# An antibody Fv against a Bro-N domain-containing protein

The target was a bacterial Bro-N domain-containing protein, possibly a single domain of it. Its site combined many lysine and arginine side chains with aromatic and aliphatic surfaces.

Target sequence: MSSDTKISIRFFDDREVRAVWDEKNAKWWFSALDIVAVLRDQSDYTKNRNYWKYLKAKFKKETNQVVSGTTQLKLMAADGKKYKSDMLDCEGVIALGKEFPSKKANRFIEWFTYSPESIDGKK

Starting Fv: VH: QVQLQQSGAELSKPGASVKMSCKASGYSFTNFAMHWIKQRPGQGLEWIGYILLLLDHIEYNQNFKDKATLTADKSSSTAYMELSSLTSEDSAVYYCARSDDAIDYWGQGTTLTVSS VL: DIQLTQSPSSLAVSAGDNVTMSCKSSQSLSSGYDGFLDIAWYQQKPGQSPKLLIYWTDTRFSGVPDRFTGSGSGTDFTLTISRVQVEDLAIYYCHQDFVDDTFGGGTKLEIK

Here is the predicted structure of the unmutated complex.
Amino acid sequence: MSSDTKISIRFFDDREVRAVWDEKNAKWWFSALDIVAVLRDQSDYTKNRNYWKYLKAKFKKETNQVVSGTTQLKLMAADGKKYKSDMLDCEGVIALGKEFPSKKANRFIEWFTYSPESIDGKK
Amino acid sequence: QVQLQQSGAELSKPGASVKMSCKASGYSFTNFAMHWIKQRPGQGLEWIGYILLLLDHIEYNQNFKDKATLTADKSSSTAYMELSSLTSEDSAVYYCARSDDAIDYWGQGTTLTVSS
Amino acid sequence: DIQLTQSPSSLAVSAGDNVTMSCKSSQSLSSGYDGFLDIAWYQQKPGQSPKLLIYWTDTRFSGVPDRFTGSGSGTDFTLTISRVQVEDLAIYYCHQDFVDDTFGGGTKLEIK
């Protein structure tokens, strides 16, 4: 299936999180880097990418469930090209958030877990 | 342990089609992408395409979009590639290979010979 | 899309030498969200399937000896093999999958 993937944007505090609806499996996928940016309160993509690489390696070594909820899609970037992006399902987002012991991360996970808007989006 | 076992060598005529298989074991088949790569004798590696099994999403190298068809059977953990309208240019070894962060495990290759 | 050019196409060295080979991309790429181009390196010994050595430009795959080192950024990437051993006779390929999937043409390493 070749797809022009429809990106839906979620917001938590002023940060964007890209989300994609998977019709076949009836589930949402969220950009892992966007989630890391929220959890770290960091807008520098190089720092977030390096941190995400570190987390993936750690989770694979520990057989953490975050890894089993990860896939890869190509997402449209600002330059009009599609780039390979790691994606998390809802369970993966929650599991990732539990690895961050900060007040902002706790607020995000609470919002993400209990708000229908975070999961269902406007689409 | 991760294993990718490919089907045996094929001898085909120009204009025919061939379907080769790649059986995966030792890991959760649907959690990884499956790639197909062509290598002509004495030549480099040429990416054909992949299937993201979790999402049933397929991407092709533009040069192969009218040549190759990728499918999979999740219940048997087997990926397939069909090559159509064969010519002598299709004579090569074809690898299946899985990936997540990178292509990390490769099958042993299936040799296809197309001769008149 | 992106083309990867490897150089040299072949080289021959003595066991114990250090070698460096190059992989250059046809363009430097970055996304607004997902960072920049990374490279993987593969080793293909005669009669064998390729094997992963390095991914994410500089991360060694499990079981790969530390004499294999990857580096680079932007458009210029290198694989360095320190204290080359006879079993390192192979063709080495670079690969990227950031935008599409592209292999370089390969560098053949021979041991005198």

Numbering runs sequentially along each chain, not by an antibody scheme. All structures and outcomes were predicted by a model and may not reflect real binding.

In the starting complex, CDR-H2 lay against target W29 and L73, and CDR-H3 paired with target K56 and K60. The light-chain loops reached target R18, R49, K53, Y83 and K84. Each mutant was made from, and compared with, the best design so far, called the template.

## 1. Heavy-chain L54Y+L55I+D101N, light-chain Y33F

Predicted association was strongly disfavored relative to the template. The heavy-chain leucines had rested on target W29, and heavy-chain D101 had paired with target K56 and K60. The changes reshaped the first contact, neutralized the second, and removed the hydroxyl of light-chain Y33, a residue hydrogen-bonded to target E16. The mutant could not be placed reliably, so its contacts were unknown.

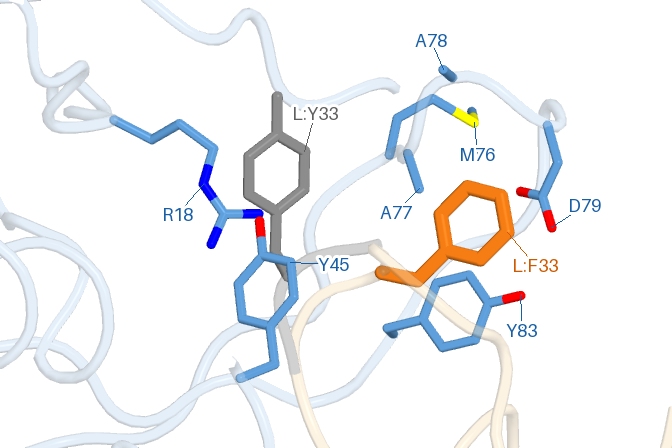
Light-chain Y33F, with the old side chain gray, the new one orange, and target residues including R18, Y45 and Y83 blue. Only one of the repeated predictions is pictured each time, with dashes for its possible hydrogen bonds; the description keeps to bonds found in a majority of the models.

## 2. Heavy-chain L55F+D100Q, light-chain S30G+Y33I

These changes decreased the predicted affinity. Glutamine could not reproduce the salt bridge from heavy-chain D100 to target K60, and isoleucine lacked the ring of light-chain Y33, which had lain against target Y45. Either loss may have mattered, but without a dependable complex neither could be separated from the other changes.

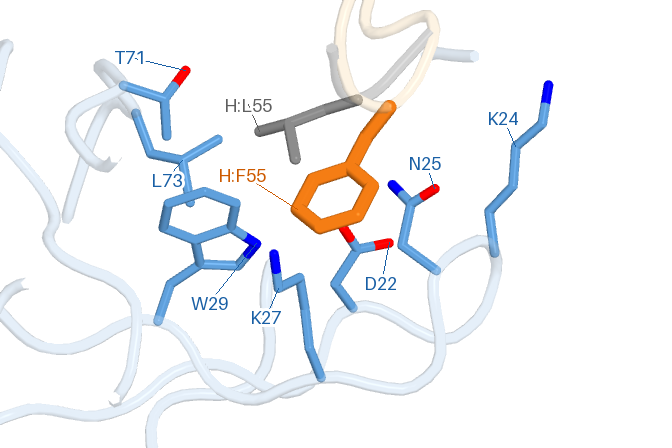
Heavy-chain L55F laid onto the template's pose, near target D22, W29 and L73.

## 3. Light-chain L29E+S31V+Y33D+W56E

Per the model, binding moved sharply downward. Light-chain Y33 had covered target Y45, and light-chain W56 had lain along target K53 and K56. No trustworthy arrangement emerged for the mutant. Acids might seem suited to a basic site, but here they apparently could not replace aromatic packing.

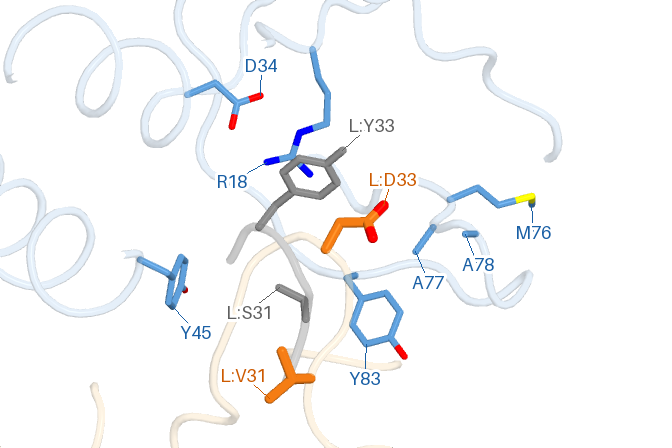
Light-chain S31V+Y33D near target R18, Y45 and Y83.

## 4. Heavy-chain L53A+H57Q, light-chain D97S+F98L

When these changes were applied, predicted binding went up. Heavy-chain Q57 hydrogen-bonded to target T5, whereas histidine had only grazed target M1. Light-chain S97 replaced a salt bridge to target K84 with a hydrogen bond, while light-chain L98 preserved the packing on target Y83 and the backbone bond to K84.

Heavy-chain position 53 made no lasting contact in either form, but neighboring L54 gained packing on target T71, and heavy-chain D100 gained a bridge to target K56. The benefit could not be assigned to one change, and the whole set passed into the template.

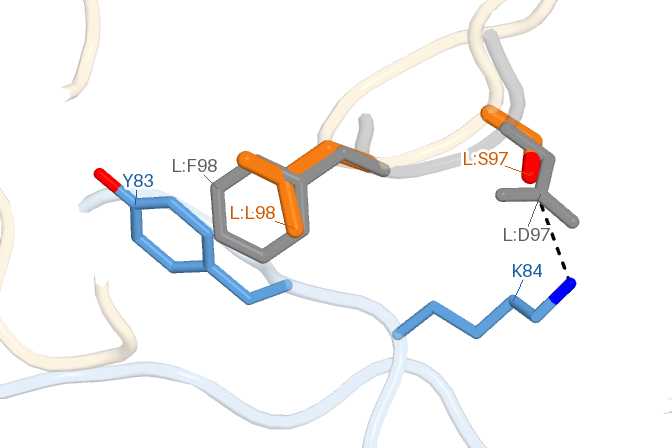
Light-chain D97S+F98L beside target Y83 and K84.

## 5. Heavy-chain L54I+I58P+E59Q, light-chain D38E

So changed, the Fv was expected to bind far less strongly. Light-chain E38 kept the charge of aspartate but lost its salt bridge to target R49, suggesting that side-chain length mattered. Heavy-chain I54 still met target W29 but exchanged packing on T71 for a backbone hydrogen bond to target N25. Proline may also have strained CDR-H2.

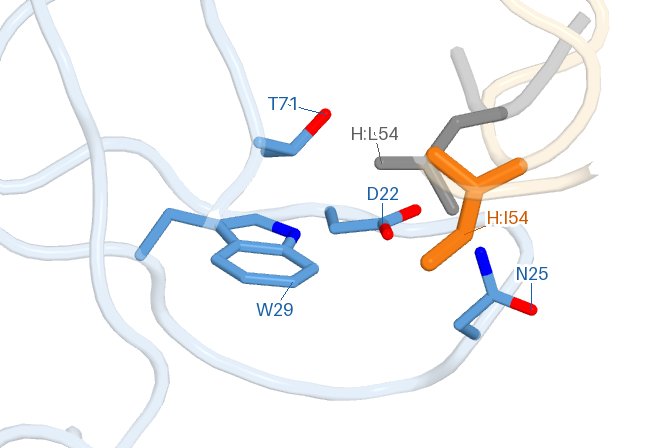
Heavy-chain L54I among target N25, W29 and T71.

## 6. Heavy-chain L54Q+L55Y

Relative to the template, computed binding deteriorated. Heavy-chain Q54 gave up the leucine's packing on target W29 and T71 and merely brushed K24 and N25. Heavy-chain Y55 took over the abandoned residues but left target L73. A more polar loop tip probably suited this nonpolar patch less well.

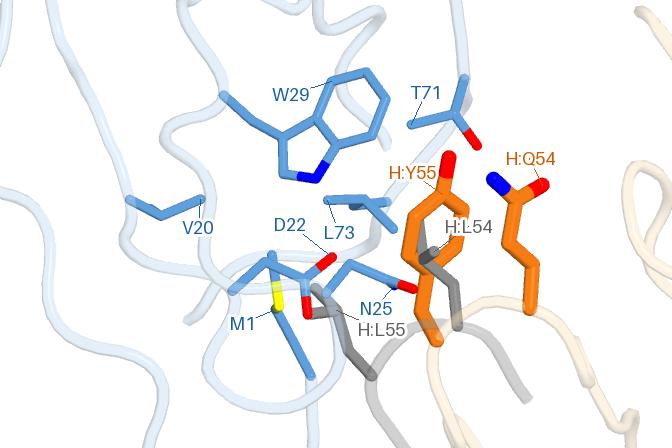
Heavy-chain L54Q+L55Y near target D22, W29, T71 and L73.

## 7. Heavy-chain L54F+S99G+D100N, light-chain Y33H

Modelled association was disfavored. Heavy-chain N100 kept a backbone hydrogen bond to target K84 but, being neutral, lost the salt bridges to target K56 and K60. Heavy-chain F54 retained target W29 without T71, and heavy-chain G99 lost the serine's bond to target K84. Light-chain H33 no longer lay against target R18, A77 and A78. Both charge and packing may have contributed.

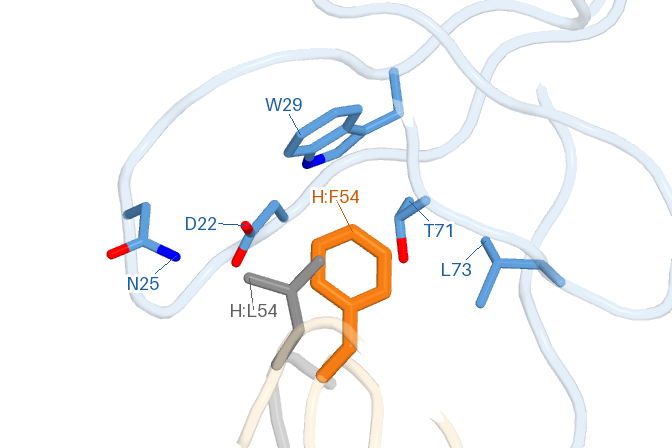
Heavy-chain L54F near target W29, T71 and L73.

## 8. Heavy-chain D100T, light-chain Y33M+F36E+D38S

The changes lowered the computed affinity. Removing the aspartates cost the heavy-chain bridges from position 100 to target K56 and K60, and the light-chain bridge to target R49. Light-chain E36 found no steady partner where phenylalanine had covered target T46 and R49. Light-chain M33 settled against target R18, L33 and Y45, apparently too little to compensate.

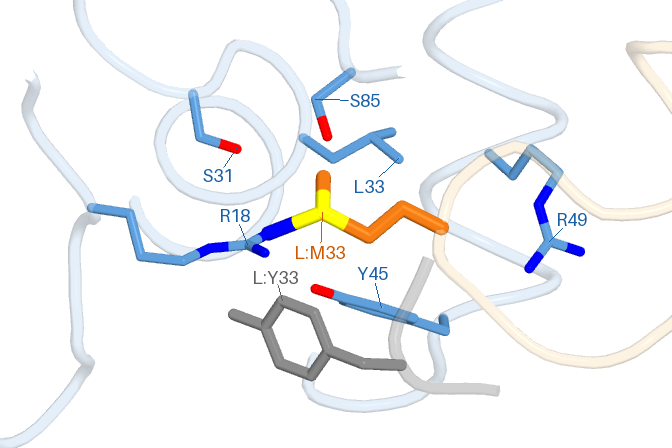
Light-chain Y33M near target R18, L33 and Y45, with the template laid onto the new pose.

## 9. Heavy-chain Y50F+E59D, light-chain Y33I+F36Y

In the model, binding moved downward. Target K74 gained packing from heavy-chain F50 and a salt bridge from heavy-chain D59. However, light-chain position 33 shifted from target R18, A77 and A78 to D79 and Y83, and light-chain Y36 kept target R49 but lost T46. The disturbance of CDR-L1 may have outweighed the new contacts.

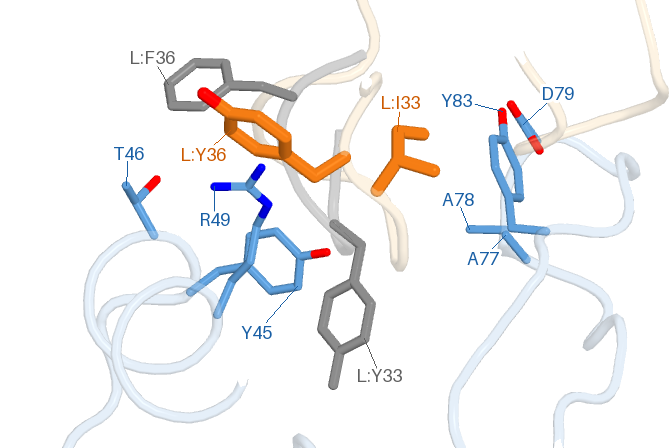
Light-chain Y33I+F36Y with target T46, R49, D79 and Y83.

## 10. Heavy-chain L54P+D101S, light-chain D34G+S97R

With these changes applied, predicted binding fell steeply. They removed the heavy-chain D101 bridges to target K56 and K60 and the light-chain D34 bridge to target R18. They also put a positive charge where light-chain S97 had bonded to target K84, and proline where heavy-chain L54 had met target W29. Poorer charge complementarity was a plausible cause, although the bound geometry remained uncertain.

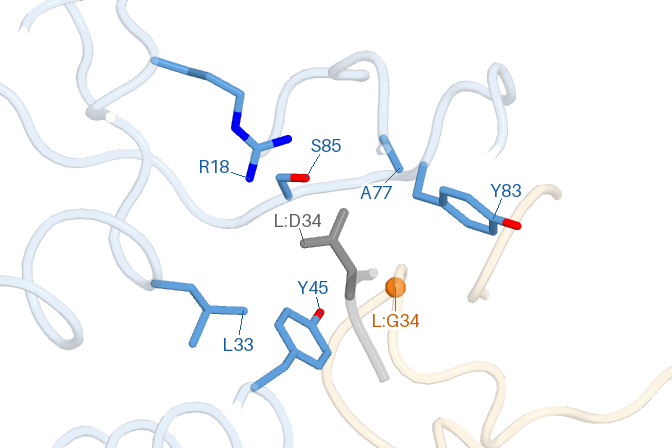
Light-chain D34G near target R18, L33 and S85.

## 11. Heavy-chain N31R, light-chain G35F

This mutant was expected to bind about as strongly as the template, which was retained. Light-chain F35 added packing on target A77 and Y83. Heavy-chain R31 traded a backbone hydrogen bond with target T71 for a bond to the backbone of target S68, and approached the like charge of target K27. Gains and penalties may have cancelled.

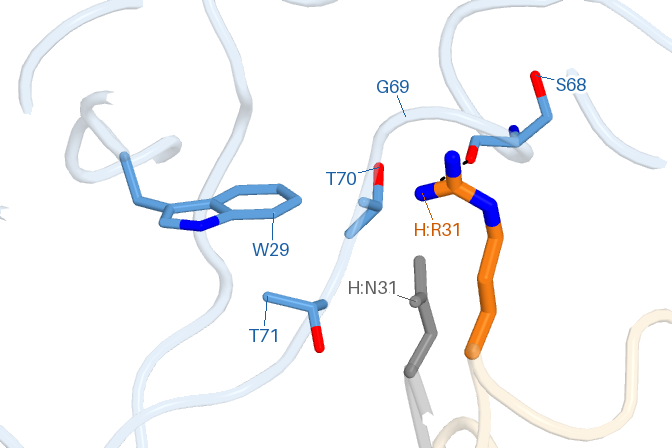
Heavy-chain N31R beside target S68, T70 and T71.

## 12. Heavy-chain L52Y+D101L

Compared with the template, modelled binding weakened. Heavy-chain L101 still lay against target K56 and K60 but could not form salt bridges, suggesting that these lysines needed a countercharge. Heavy-chain Y52 reached target T71, while the Fv shifted and heavy-chain N31 and L54 lost their hold on that threonine.

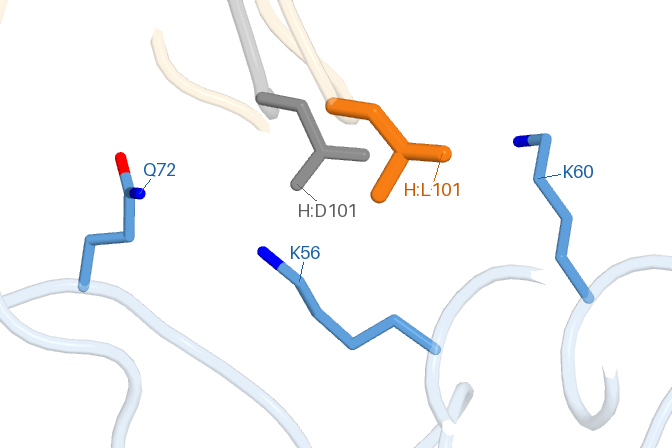
Heavy-chain D101L with target K56, K60 and Q72.

## 13. Heavy-chain S99G, light-chain G32P+F36Y+S97D

Predicted association was roughly on par with the template, and the changes were not kept. Light-chain D97 restored its salt bridge to target K84 as heavy-chain G99 lost the hydrogen bond to that lysine. Light-chain Y36 let go of target T46 and R49. The recovered ion pair may have offset these losses.

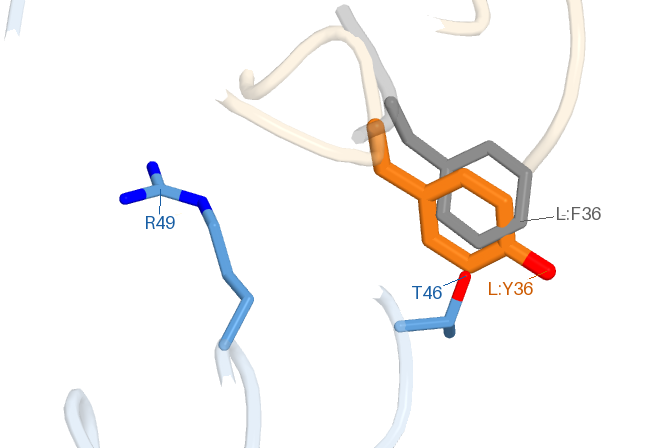
Light-chain F36Y beside target T46 and R49.

## 14. Heavy-chain L55F, light-chain G35S

This pair increased the predicted affinity. Heavy-chain F55 kept the leucine's contacts with target D22 and L73 and extended to V20 and W29, as though the ring filled the patch more completely. Light-chain S35 met target Y83, and heavy-chain Q57 settled against target L73 and K74, although heavy-chain D100 lost its bridge to target K56.

Both changes entered the template. Neither was tested alone, but the presence of heavy-chain L55F in the weaker mutant 2 suggested that accompanying changes mattered.

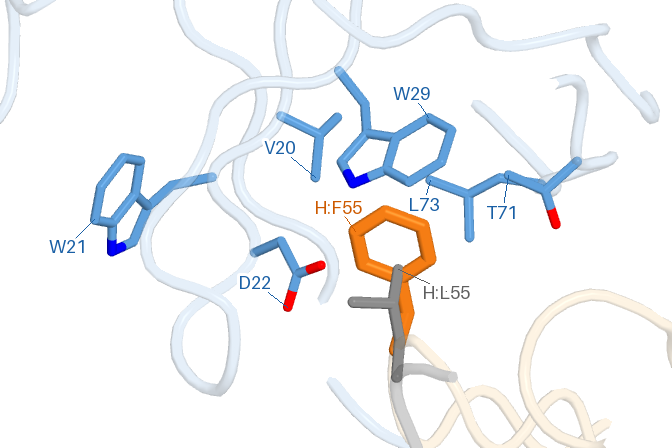
Heavy-chain L55F among target V20, D22, W29 and L73.

## 15. Heavy-chain Y50N+I58Y, light-chain G32F+Y33E

According to the model, binding declined. Heavy-chain N50 lost the tyrosine's packing on target K74 and K84, and heavy-chain Q57 withdrew from target L73 and K74. Light-chain E33 retained target Y45 but not A77, D79 or Y83. The newly introduced rings added no contacts of their own, so replacing the existing tyrosines was the likelier cause.

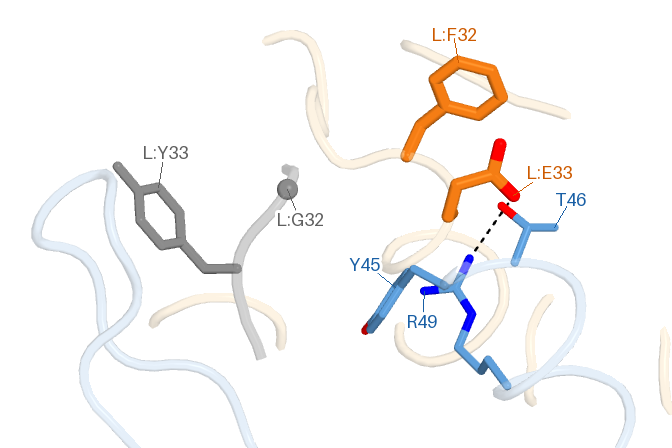
Light-chain G32F+Y33E near target Y45, T46 and R49, with the template laid onto the new pose.

## 16. Heavy-chain S99G, light-chain G32N+D58S+D100I

Once these changes were applied, computed binding rose, and they were kept. None of the new residues made a firm target contact, so direct interactions did not explain the gain. Elsewhere, heavy-chain D101 acquired a hydrogen bond to target Q72 and light-chain D38 a salt bridge to target K53, perhaps through small adjustments of the loops.

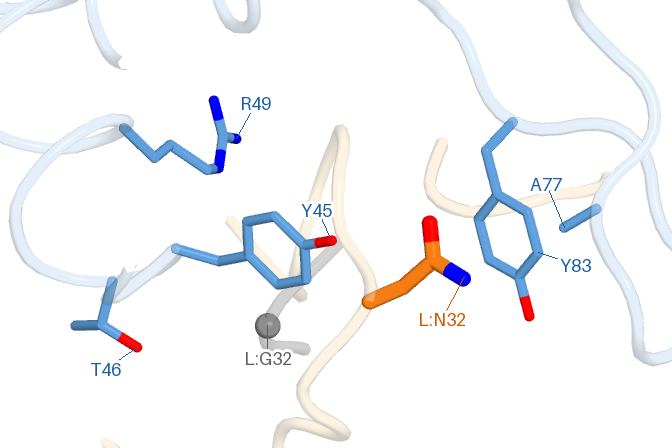
Light-chain G32N near target Y45, T46 and R49.

## The resulting design and the target's preferences

Mutant 16 was the best design overall, with predicted binding far better than at the start. It carried heavy-chain L53A+L55F+H57Q+S99G and light-chain G32N+G35S+D58S+D97S+F98L+D100I.

Final Fv: VH: QVQLQQSGAELSKPGASVKMSCKASGYSFTNFAMHWIKQRPGQGLEWIGYILALFDQIEYNQNFKDKATLTADKSSSTAYMELSSLTSEDSAVYYCARGDDAIDYWGQGTTLTVSS VL: DIQLTQSPSSLAVSAGDNVTMSCKSSQSLSSNYDSFLDIAWYQQKPGQSPKLLIYWTSTRFSGVPDRFTGSGSGTDFTLTISRVQVEDLAIYYCHQSLVIDTFGGGTKLEIK

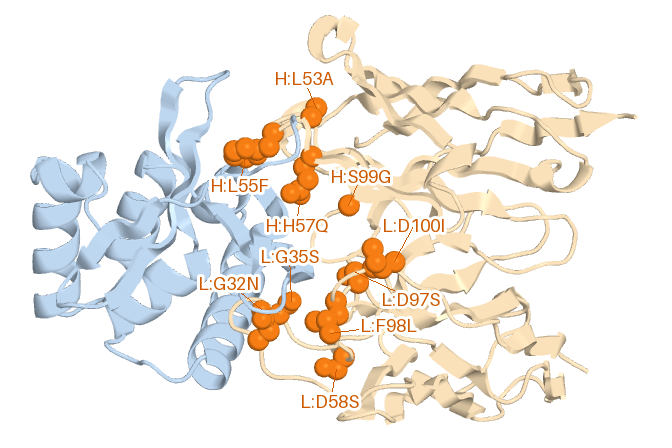
The final complex, with the target pale blue, the Fv pale orange, and side chains that differ from the start as orange spheres.

Because changes always came in groups, preferences at single positions remained inferences. The predictions favored aspartates facing the basic residues: heavy-chain D100 and D101 at the target K56 and K60 pair, light-chain D34 at target R18, and light-chain D38 at target R49 or K53. On the patch around target W29 and L73, they favored nonpolar heavy-chain L54 and F55, with Q57 alongside bonding to the target backbone.

They also favored keeping rings against long basic side chains: heavy-chain Y50 on target K74, light-chain F36 on target R49, and light-chain W56 on target K53 and K56. Aliphatic light-chain L98 and V99 sufficed at target Y83. Every mutant that replaced light-chain Y33 fared worse, although its contacts varied and none was steady in the final complex.

The predictions argued against neutralizing those interface aspartates, lengthening light-chain D38, replacing heavy-chain L54, or exchanging aromatic residues for acids simply because the site was basic.